The binder covers the exposed edge of a β-sheet, a neighbouring helix rich in lysine and arginine, and a small hydrophobic patch on the UPF0102 protein COT25_03000, from the Parcubacteria group. All structures and binding outcomes here come from computation, and none has been measured.

Target sequence: MKHIQVGNTGERIARKFCIRKGWNILHTNWRAGRGELDIVAQDGATTIFIEVKSRTSDTFGYPEEALTPHKQQSLRKVISAYCAHFRITRFRVDVLCVEIKGRKANVRHLKDVELLPNSR

Starting design, a 72-residue minibinder: MELSPRQQFLLRVLARTSPEWWRSASREDKRRFLEETRAELAELGVDVHPGAVEQVEEHVDFSIIDLDDDDQ

Computed backbone of the complex, before any changes:
Amino acid sequence: MKHIQVGNTGERIARKFCIRKGWNILHTNWRAGRGELDIVAQDGATTIFIEVKSRTSDTFGYPEEALTPHKQQSLRKVISAYCAHFRITRFRVDVLCVEIKGRKANVRHLKDVELLPNSR
Amino acid sequence: MELSPRQQFLLRVLARTSPEWWRSASREDKRRFLEETRAELAELGVDVHPGAVEQVEEHVDFSIIDLDDDDQ
Repeated sequence: MKHIQVGNTGERIARKFCIRKGWNILHTNWRAGRGELDIVAQDGATTIFIEVKSRTSDTFGYPEEALTPHKQQSLRKVISAYCAHFRITRFRVDVLCVEIKGRKANVRHLKDVELLPNSR
Repeated sequence: MELSPRQQFLLRVLARTSPEWWRSASREDKRRFLEETRAELAELGVDVHPGAVEQVEEHVDFSIIDLDDDDQ
């Protein structure tokens, strides 16, 4: 229950974050094969793939865990599927680390993570 | 597949500060924290370009969101 509640709250907070940025949310929890995209948003002409990590203040595992080699490989595959399906040509990848502290949440936003080797 | 020095710096910055402090800190305090963070990485053998300090806010942002405000 605690893990599930934190995850659901974290994604809800991440959606609020996106809306406050003025981004349009295109999809949540979009799946292809065995991969999943937490949030797909759009800011103008740029599609933003957003990985959400939720923690309580007592929990270890911060942005480094969101970017493990295994996670990066998984993200590359599902992002490639999304871009092929929807013909996306301009995108970036962001990470939102959500730390739930009582009735507030601290959001740490890492913009434009380097996942795809041919992107310059 | 190793993270670049710049990416390691940004992740360390994210991990070692709080949104509350970041929002209230002066530009000088932020610069000192960022330079100290860069120096710590140098001690670990990770050479972060000094220009990365100037570019942190292009890649890192901190927000506080009220869970009870406008909830769906």

The binder's first helix lies against target P63, L67 and L110. Its strand pairs with the target's sheet edge, and its acidic tail reaches the basic helix. Each variant is built from the incumbent, the best design so far, and compared with it. Substitutions are always in the binder.

What happens with Q7->S and I65->M? Binder Q7 grazes target L67, L110, V113 and E114, while I65, in the strand, rests on target I13, K16, F17 and V107.

Result: Predicted binding is essentially unchanged, and the incumbent stays. S7 hydrogen-bonds to the backbone of target E114, and M65 trades target I13 for R20. Methionine, also hydrophobic, seems an adequate stand-in.

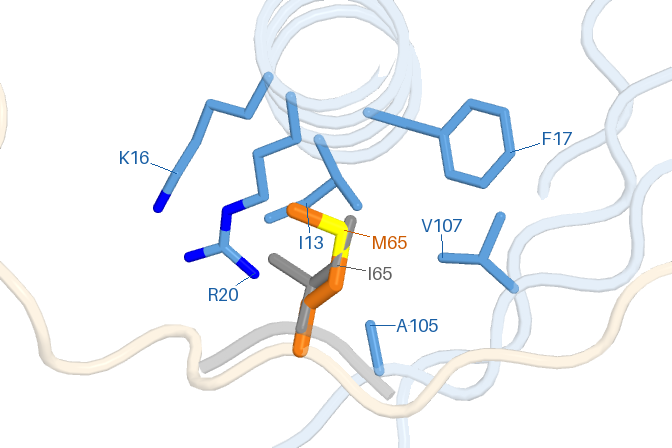
I65->M beside target I13, K16, F17 and V107, with the old side chain gray, the new one orange and target residues blue. In every panel, a dashed line is a polar contact in that particular model; only those that persist from model to model count as bonds in the text.

How does Q7->L fare alone, replacing that loosely placed glutamine in the first helix?

Result: There is no predicted gain or loss. L7 settles against target L67 and V113, but salt bridges to target E114 and K16 disappear elsewhere, perhaps offsetting the benefit.

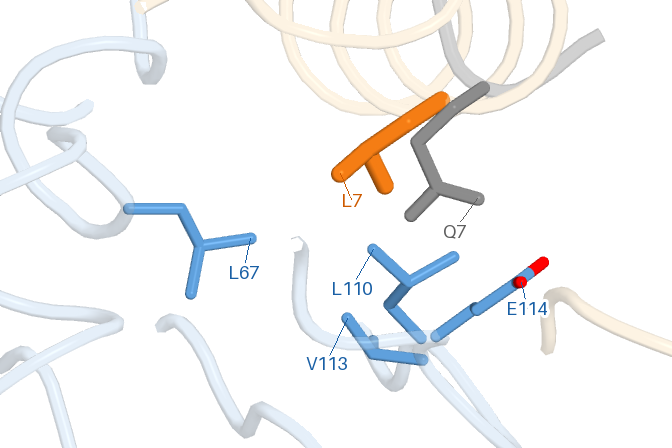
Q7->L with target L67, L110, V113 and E114.

What about Q7->I, at the same site, with P19->D? Binder P19, in the second helix, leans on target N106.

Result: The pair brings a predicted loss. I7 meets target V113 and E114, and D19 still touches N106, but binder L11 loses target L67. Isoleucine's branching or the removal of a rigid proline could be responsible.

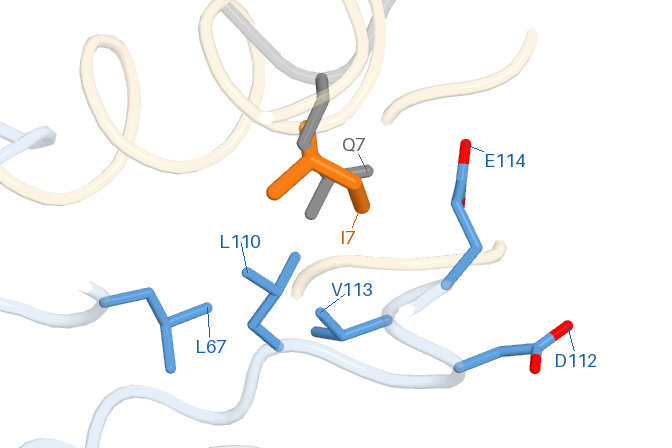
Q7->I with target L67, V113 and E114.

What follows from M1->Y and P19->Y? Binder M1 has no lasting contact, and P19 sits against target N106.

Result: The predicted loss is large, and the complex cannot be modelled reliably. Both variants replacing P19 do worse, hinting that the proline matters, though neither changes it alone.

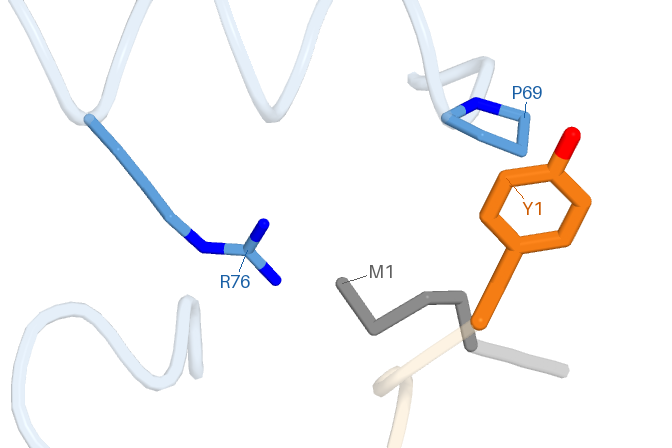
M1->Y with target P69 and R76.

How does the strand respond to D61->K and D66->Y? Binder D61 forms a salt bridge with target K21 and pairs with the H109 backbone; D66 skims target K16, R103 and K104.

Result: A predicted loss follows. K61 keeps the backbone pairing but loses the bridge, Y66 lies against target K104, and binder D68 lets go of target R103. Making the strand more positive probably suits this basic surface poorly.

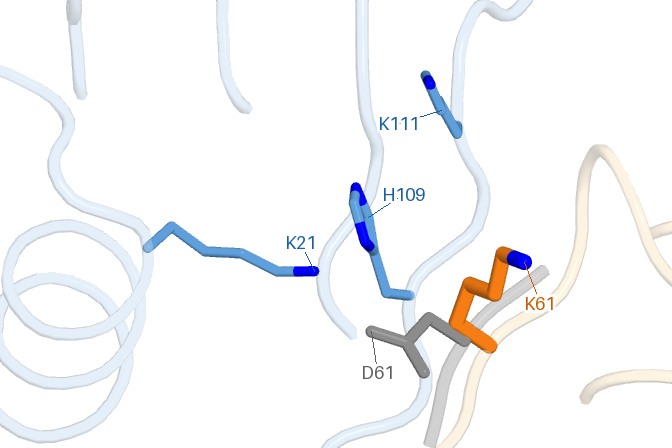
D61->K with target K21, H109 and K111.

What does S63->D do? Binder S63, midway along the strand, touches target F17 and pairs with the V107 backbone.

Result: This is a predicted gain, and the variant becomes the incumbent. D63 keeps both contacts and adds a salt bridge to target R20. As the only substitution, it earns the credit, most likely by placing a negative charge beside the basic helix.

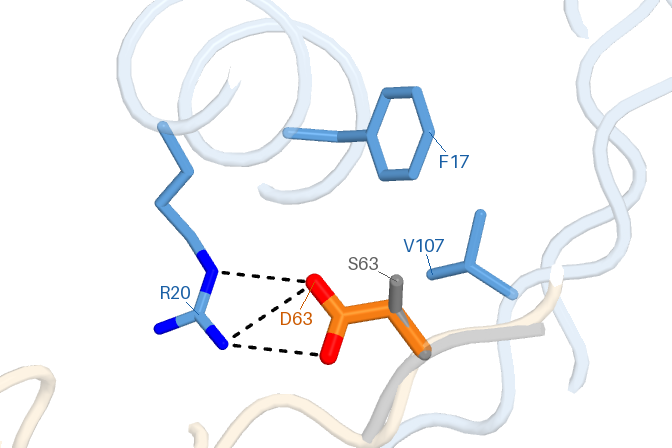
S63->D with target F17, R20 and V107.

What comes of E2->S, H59->F and Q72->V? Near the binder's ends, E2 brushes target L116 and Q72 has no regular partner. H59, just before the strand, bonds backbone to backbone with target K111.

Result: Together they give a predicted gain, and all are carried forward. F59 keeps the backbone bond and adds contact with target D112; S2 and V72 touch little. The tail rearranges, with binder D68 now bridging to target K16 and D69 to R103. Either the aromatic contact or the shifted tail may help.

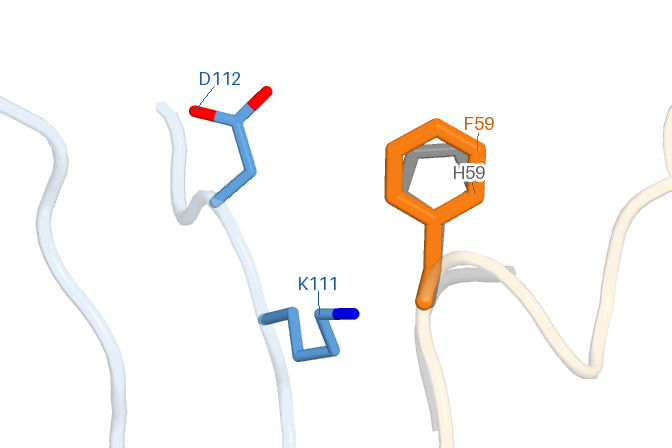
H59->F with target K111 and D112.

What is the effect of I64->S and L67->K? Binder I64 lies along target K104. Binder L67, just past the strand, nestles against target I13, R103 and K104.

Result: A large predicted loss leaves no dependable bound structure. Removing two hydrophobic side chains while adding positive charge among basic residues is a plausible cause.

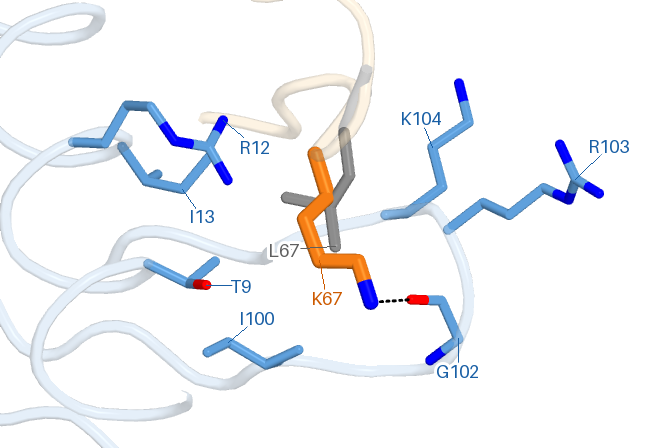
L67->K with target R12, I13, R103 and K104.

How do A15->E, T17->S and L67->I compare? Binder A15 is just within reach of target P63, T17 makes a backbone hydrogen bond with target R108, and L67 occupies the site beside target I13.

Result: The prediction is level, so none is kept. E15 makes only glancing contacts and S17 retains the bond. I67 additionally reaches target T9, I100 and A105, suggesting that another aliphatic residue fits here.

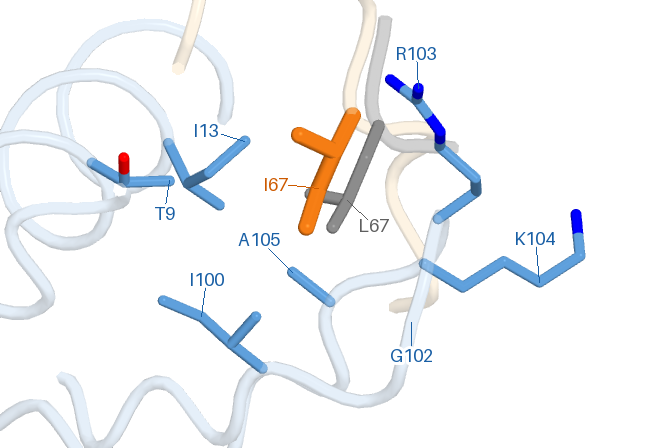
L67->I with target T9, I13, I100 and A105.

And if A15->E and L67->I, at those same sites, come with Q7->L, on the rim of the hydrophobic patch?

Result: Again, predicted binding holds steady. L7 touches target L67, E15 remains peripheral, and I67 spreads across its site as before. Binder D71 loses its bridge to target R12. More contacts need not mean a better design.

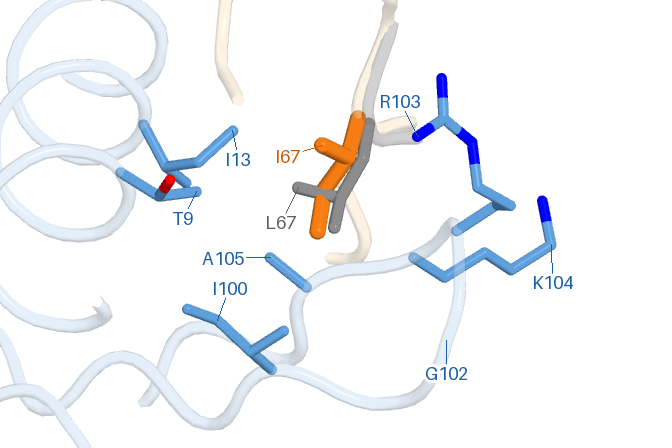
L67->I with target I13, I100, R103 and K104.

What if Q7->L and L67->I are instead joined by T17->S, in the loop bonded to target R108?

Result: Neither a predicted gain nor a loss emerges. L7 meets target L67 and V113, S17 keeps its bond, and I67 again reaches target I100. Binder S4 and R6 lose target E114, possibly cancelling the added packing.

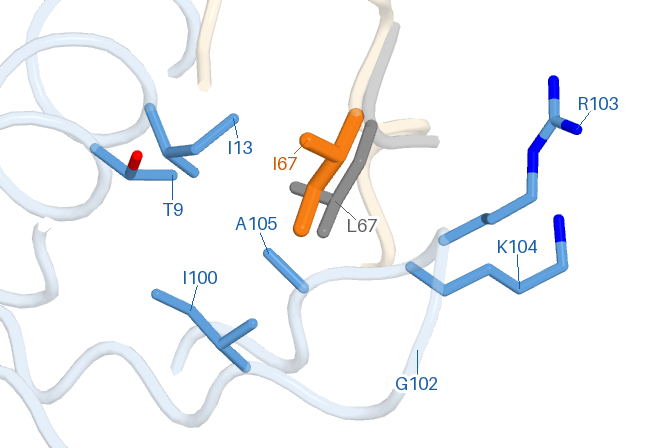
L67->I with target I13, I100, K104 and A105.

What happens with L14->S, D61->N and I65->L? Binder L14 sits against target P63, R108 and L110, D61 bridges to target K21, and I65 covers the surface around target F17.

Result: The variant suffers a large predicted loss, with no trustworthy placement on the target. It removes a central hydrophobic side chain and a charge while reshaping position 65, so the damage cannot be assigned to one substitution.

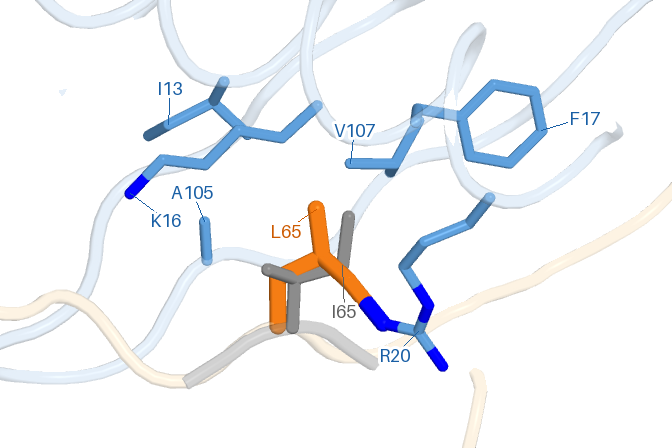
I65->L with target I13, K16, F17 and V107.

How do D66->W and L67->E fare? In the incumbent, binder D66 forms a salt bridge with target K104, and L67 lies between target I13, R103 and K104.

Result: They produce a predicted loss. W66 rests on target R103 and K104 without the bridge. E67 gains a bridge to target R12 but stops packing against R103 and K104. The new charge pair apparently cannot repay what the two substitutions remove.

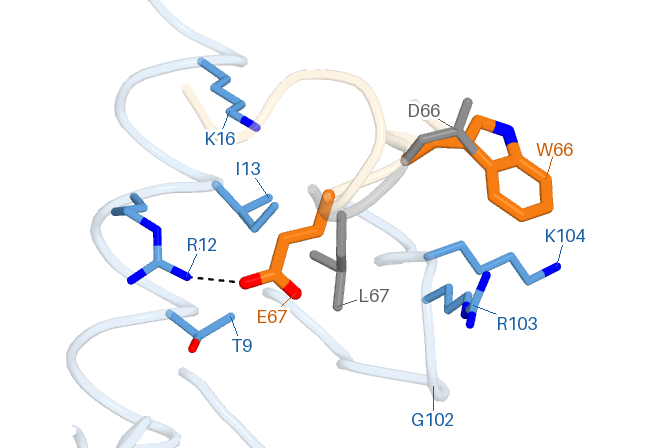
L67->E and D66->W with target R12, I13, R103 and K104.

What does S4->K change, where the binder's serine hydrogen-bonds to target E114 just before the first helix?

Result: Predicted binding hardly moves. K4 forms a salt bridge with target E114 while binder R6 loses its own, so one probably just replaces the other.

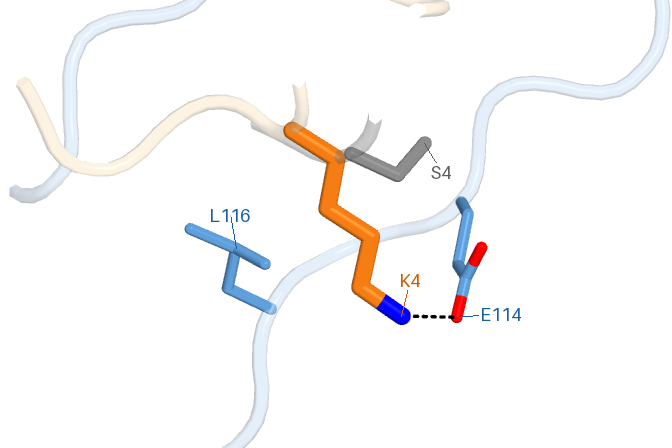
S4->K with target E114 and L116.

What about D63->N, I65->K and D69->E? Binder D63 bridges to target R20, I65 lies over target I13 and F17, and D69 bridges to target R103.

Result: Here the predicted loss is large, and the binding arrangement becomes uncertain. Neutralising D63 and putting lysine at a hydrophobic site flanked by positive charges are the likelier causes, although neither is isolated.

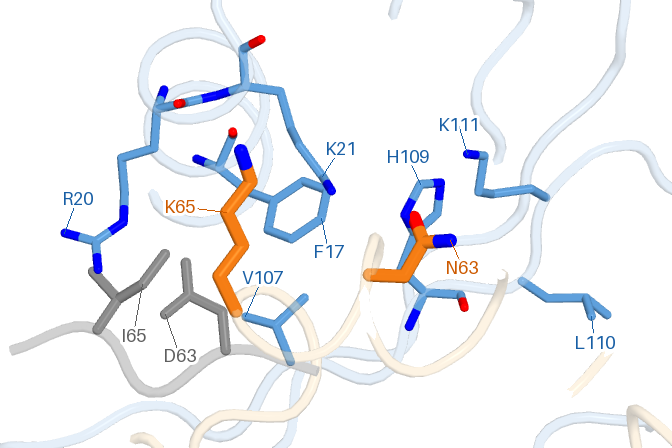
I65->K and D63->N, overlaid on the earlier design's pose, with target F17, R20, K21 and V107.

How do E58->F and D68->E perform? Binder E58, in the fourth helix, only skims target K111, and D68 bridges to target K16.

Result: The variant ties with the incumbent in predicted binding. F58 stays marginal and E68 keeps the bridge, suggesting that either acid serves there.

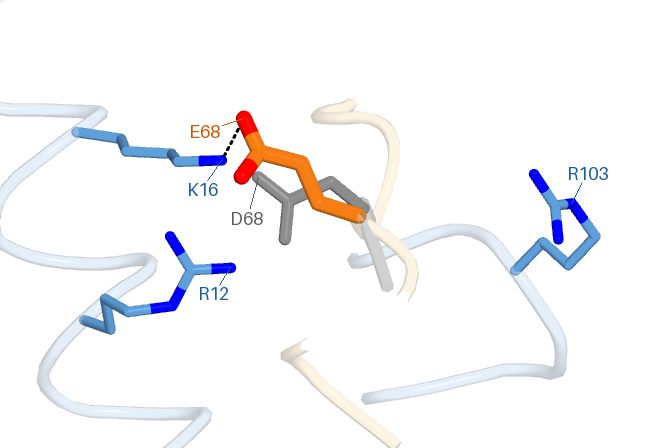
D68->E with target R12, K16 and R103.

What follows from R6->H and A15->R in the first helix? Binder R6 bridges to target E114, while A15 scarcely reaches target P63.

Result: A predicted gain makes this the incumbent, with both substitutions. H6 has no persistent contact, but R15 lies against target Y62 and forms a salt bridge with E64. The long, positive side chain probably helps by reaching partners that alanine and glutamate do not, though H6 may contribute.

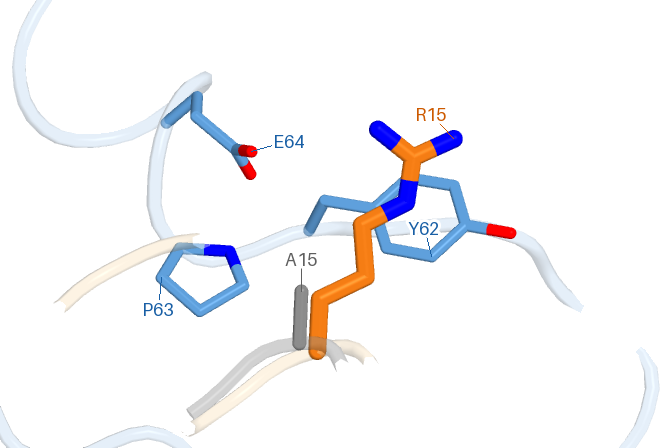
A15->R with target Y62, P63 and E64.

What does I64->Q do to the strand, where the binder's isoleucine rests on target K104?

Result: It causes a predicted loss. Q64 still touches K104 and adds a hydrogen bond to target N106, but binder I65 loses target V107. Isoleucine's β-branched shape may hold the strand better, which would also fit the earlier serine variant.

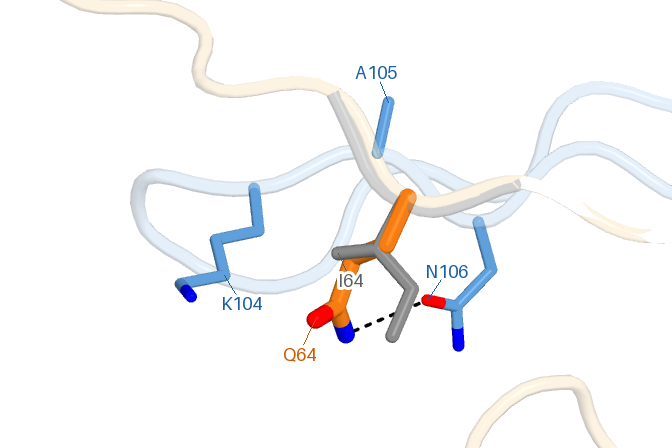
I64->Q with target K104, A105 and N106.

How do L14->I and D68->E compare? Binder L14 contacts target P63, R108 and L110, and D68 pairs with target K16.

Result: No predicted change appears, and the incumbent stays. I14 keeps target R108 and L110 but loses P63, while E68 retains its bridge. Binder R15 loses its bridge to target E64 without evident cost, so that bridge alone may not explain the earlier gain.

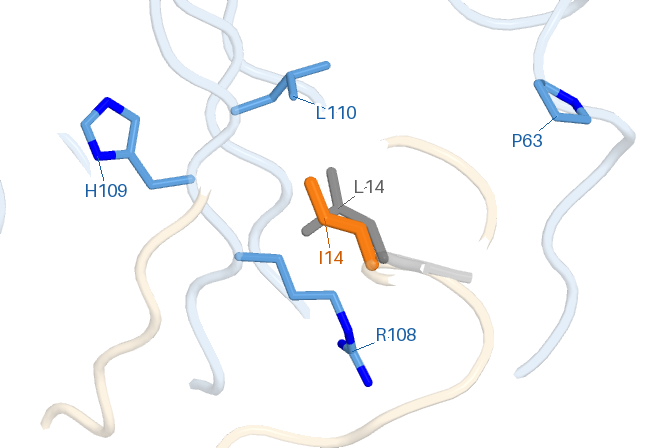
L14->I with target P63, R108 and L110.

The best design overall carries E2->S, R6->H, A15->R, H59->F, S63->D and Q72->V. It shows a large predicted gain over the start, and its interface is modelled with confidence.

Final design: MSLSPHQQFLLRVLRRTSPEWWRSASREDKRRFLEETRAELAELGVDVHPGAVEQVEEFVDFDIIDLDDDDV

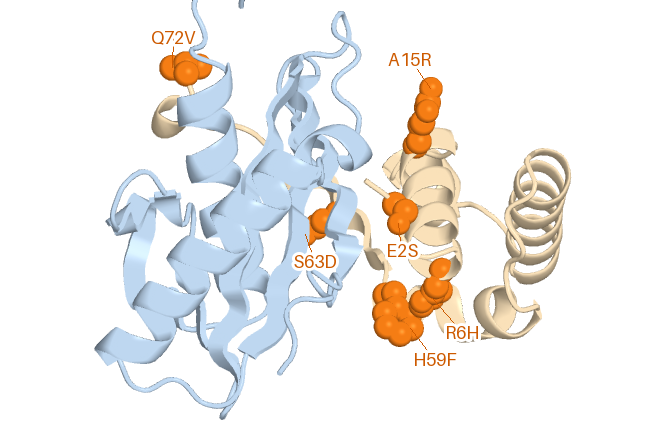
The final complex, with the target pale blue, the binder pale orange and side chains that differ from the start as orange spheres.

For this target, the predictions favor a binder whose backbone, from position 59 through 67, pairs with target K111, H109, V107, A105 and R103. Along that stretch they favor aspartates at binder positions 61, 63 and 66, facing target K21, R20 and K104, interleaved with hydrophobic residues at 64, 65 and 67. Aspartate at 63 and isoleucine at 64 have the clearest support, since each position was tested alone. An acidic tail complements target R12 and K16.

On the first helix, the predictions favor aliphatic residues at binder positions 10, 11 and 14 against the patch around target P63 and L110. Arginine at 15 and phenylalanine at 59 also look useful, though each arrived with other substitutions. Extra packing at binder position 7 brings no predicted benefit.

The changes to avoid, mostly judged from combined substitutions, are polar residues at binder positions 14 and 64, charges at 65 or 67, removal of the strand's aspartates and replacement of P19.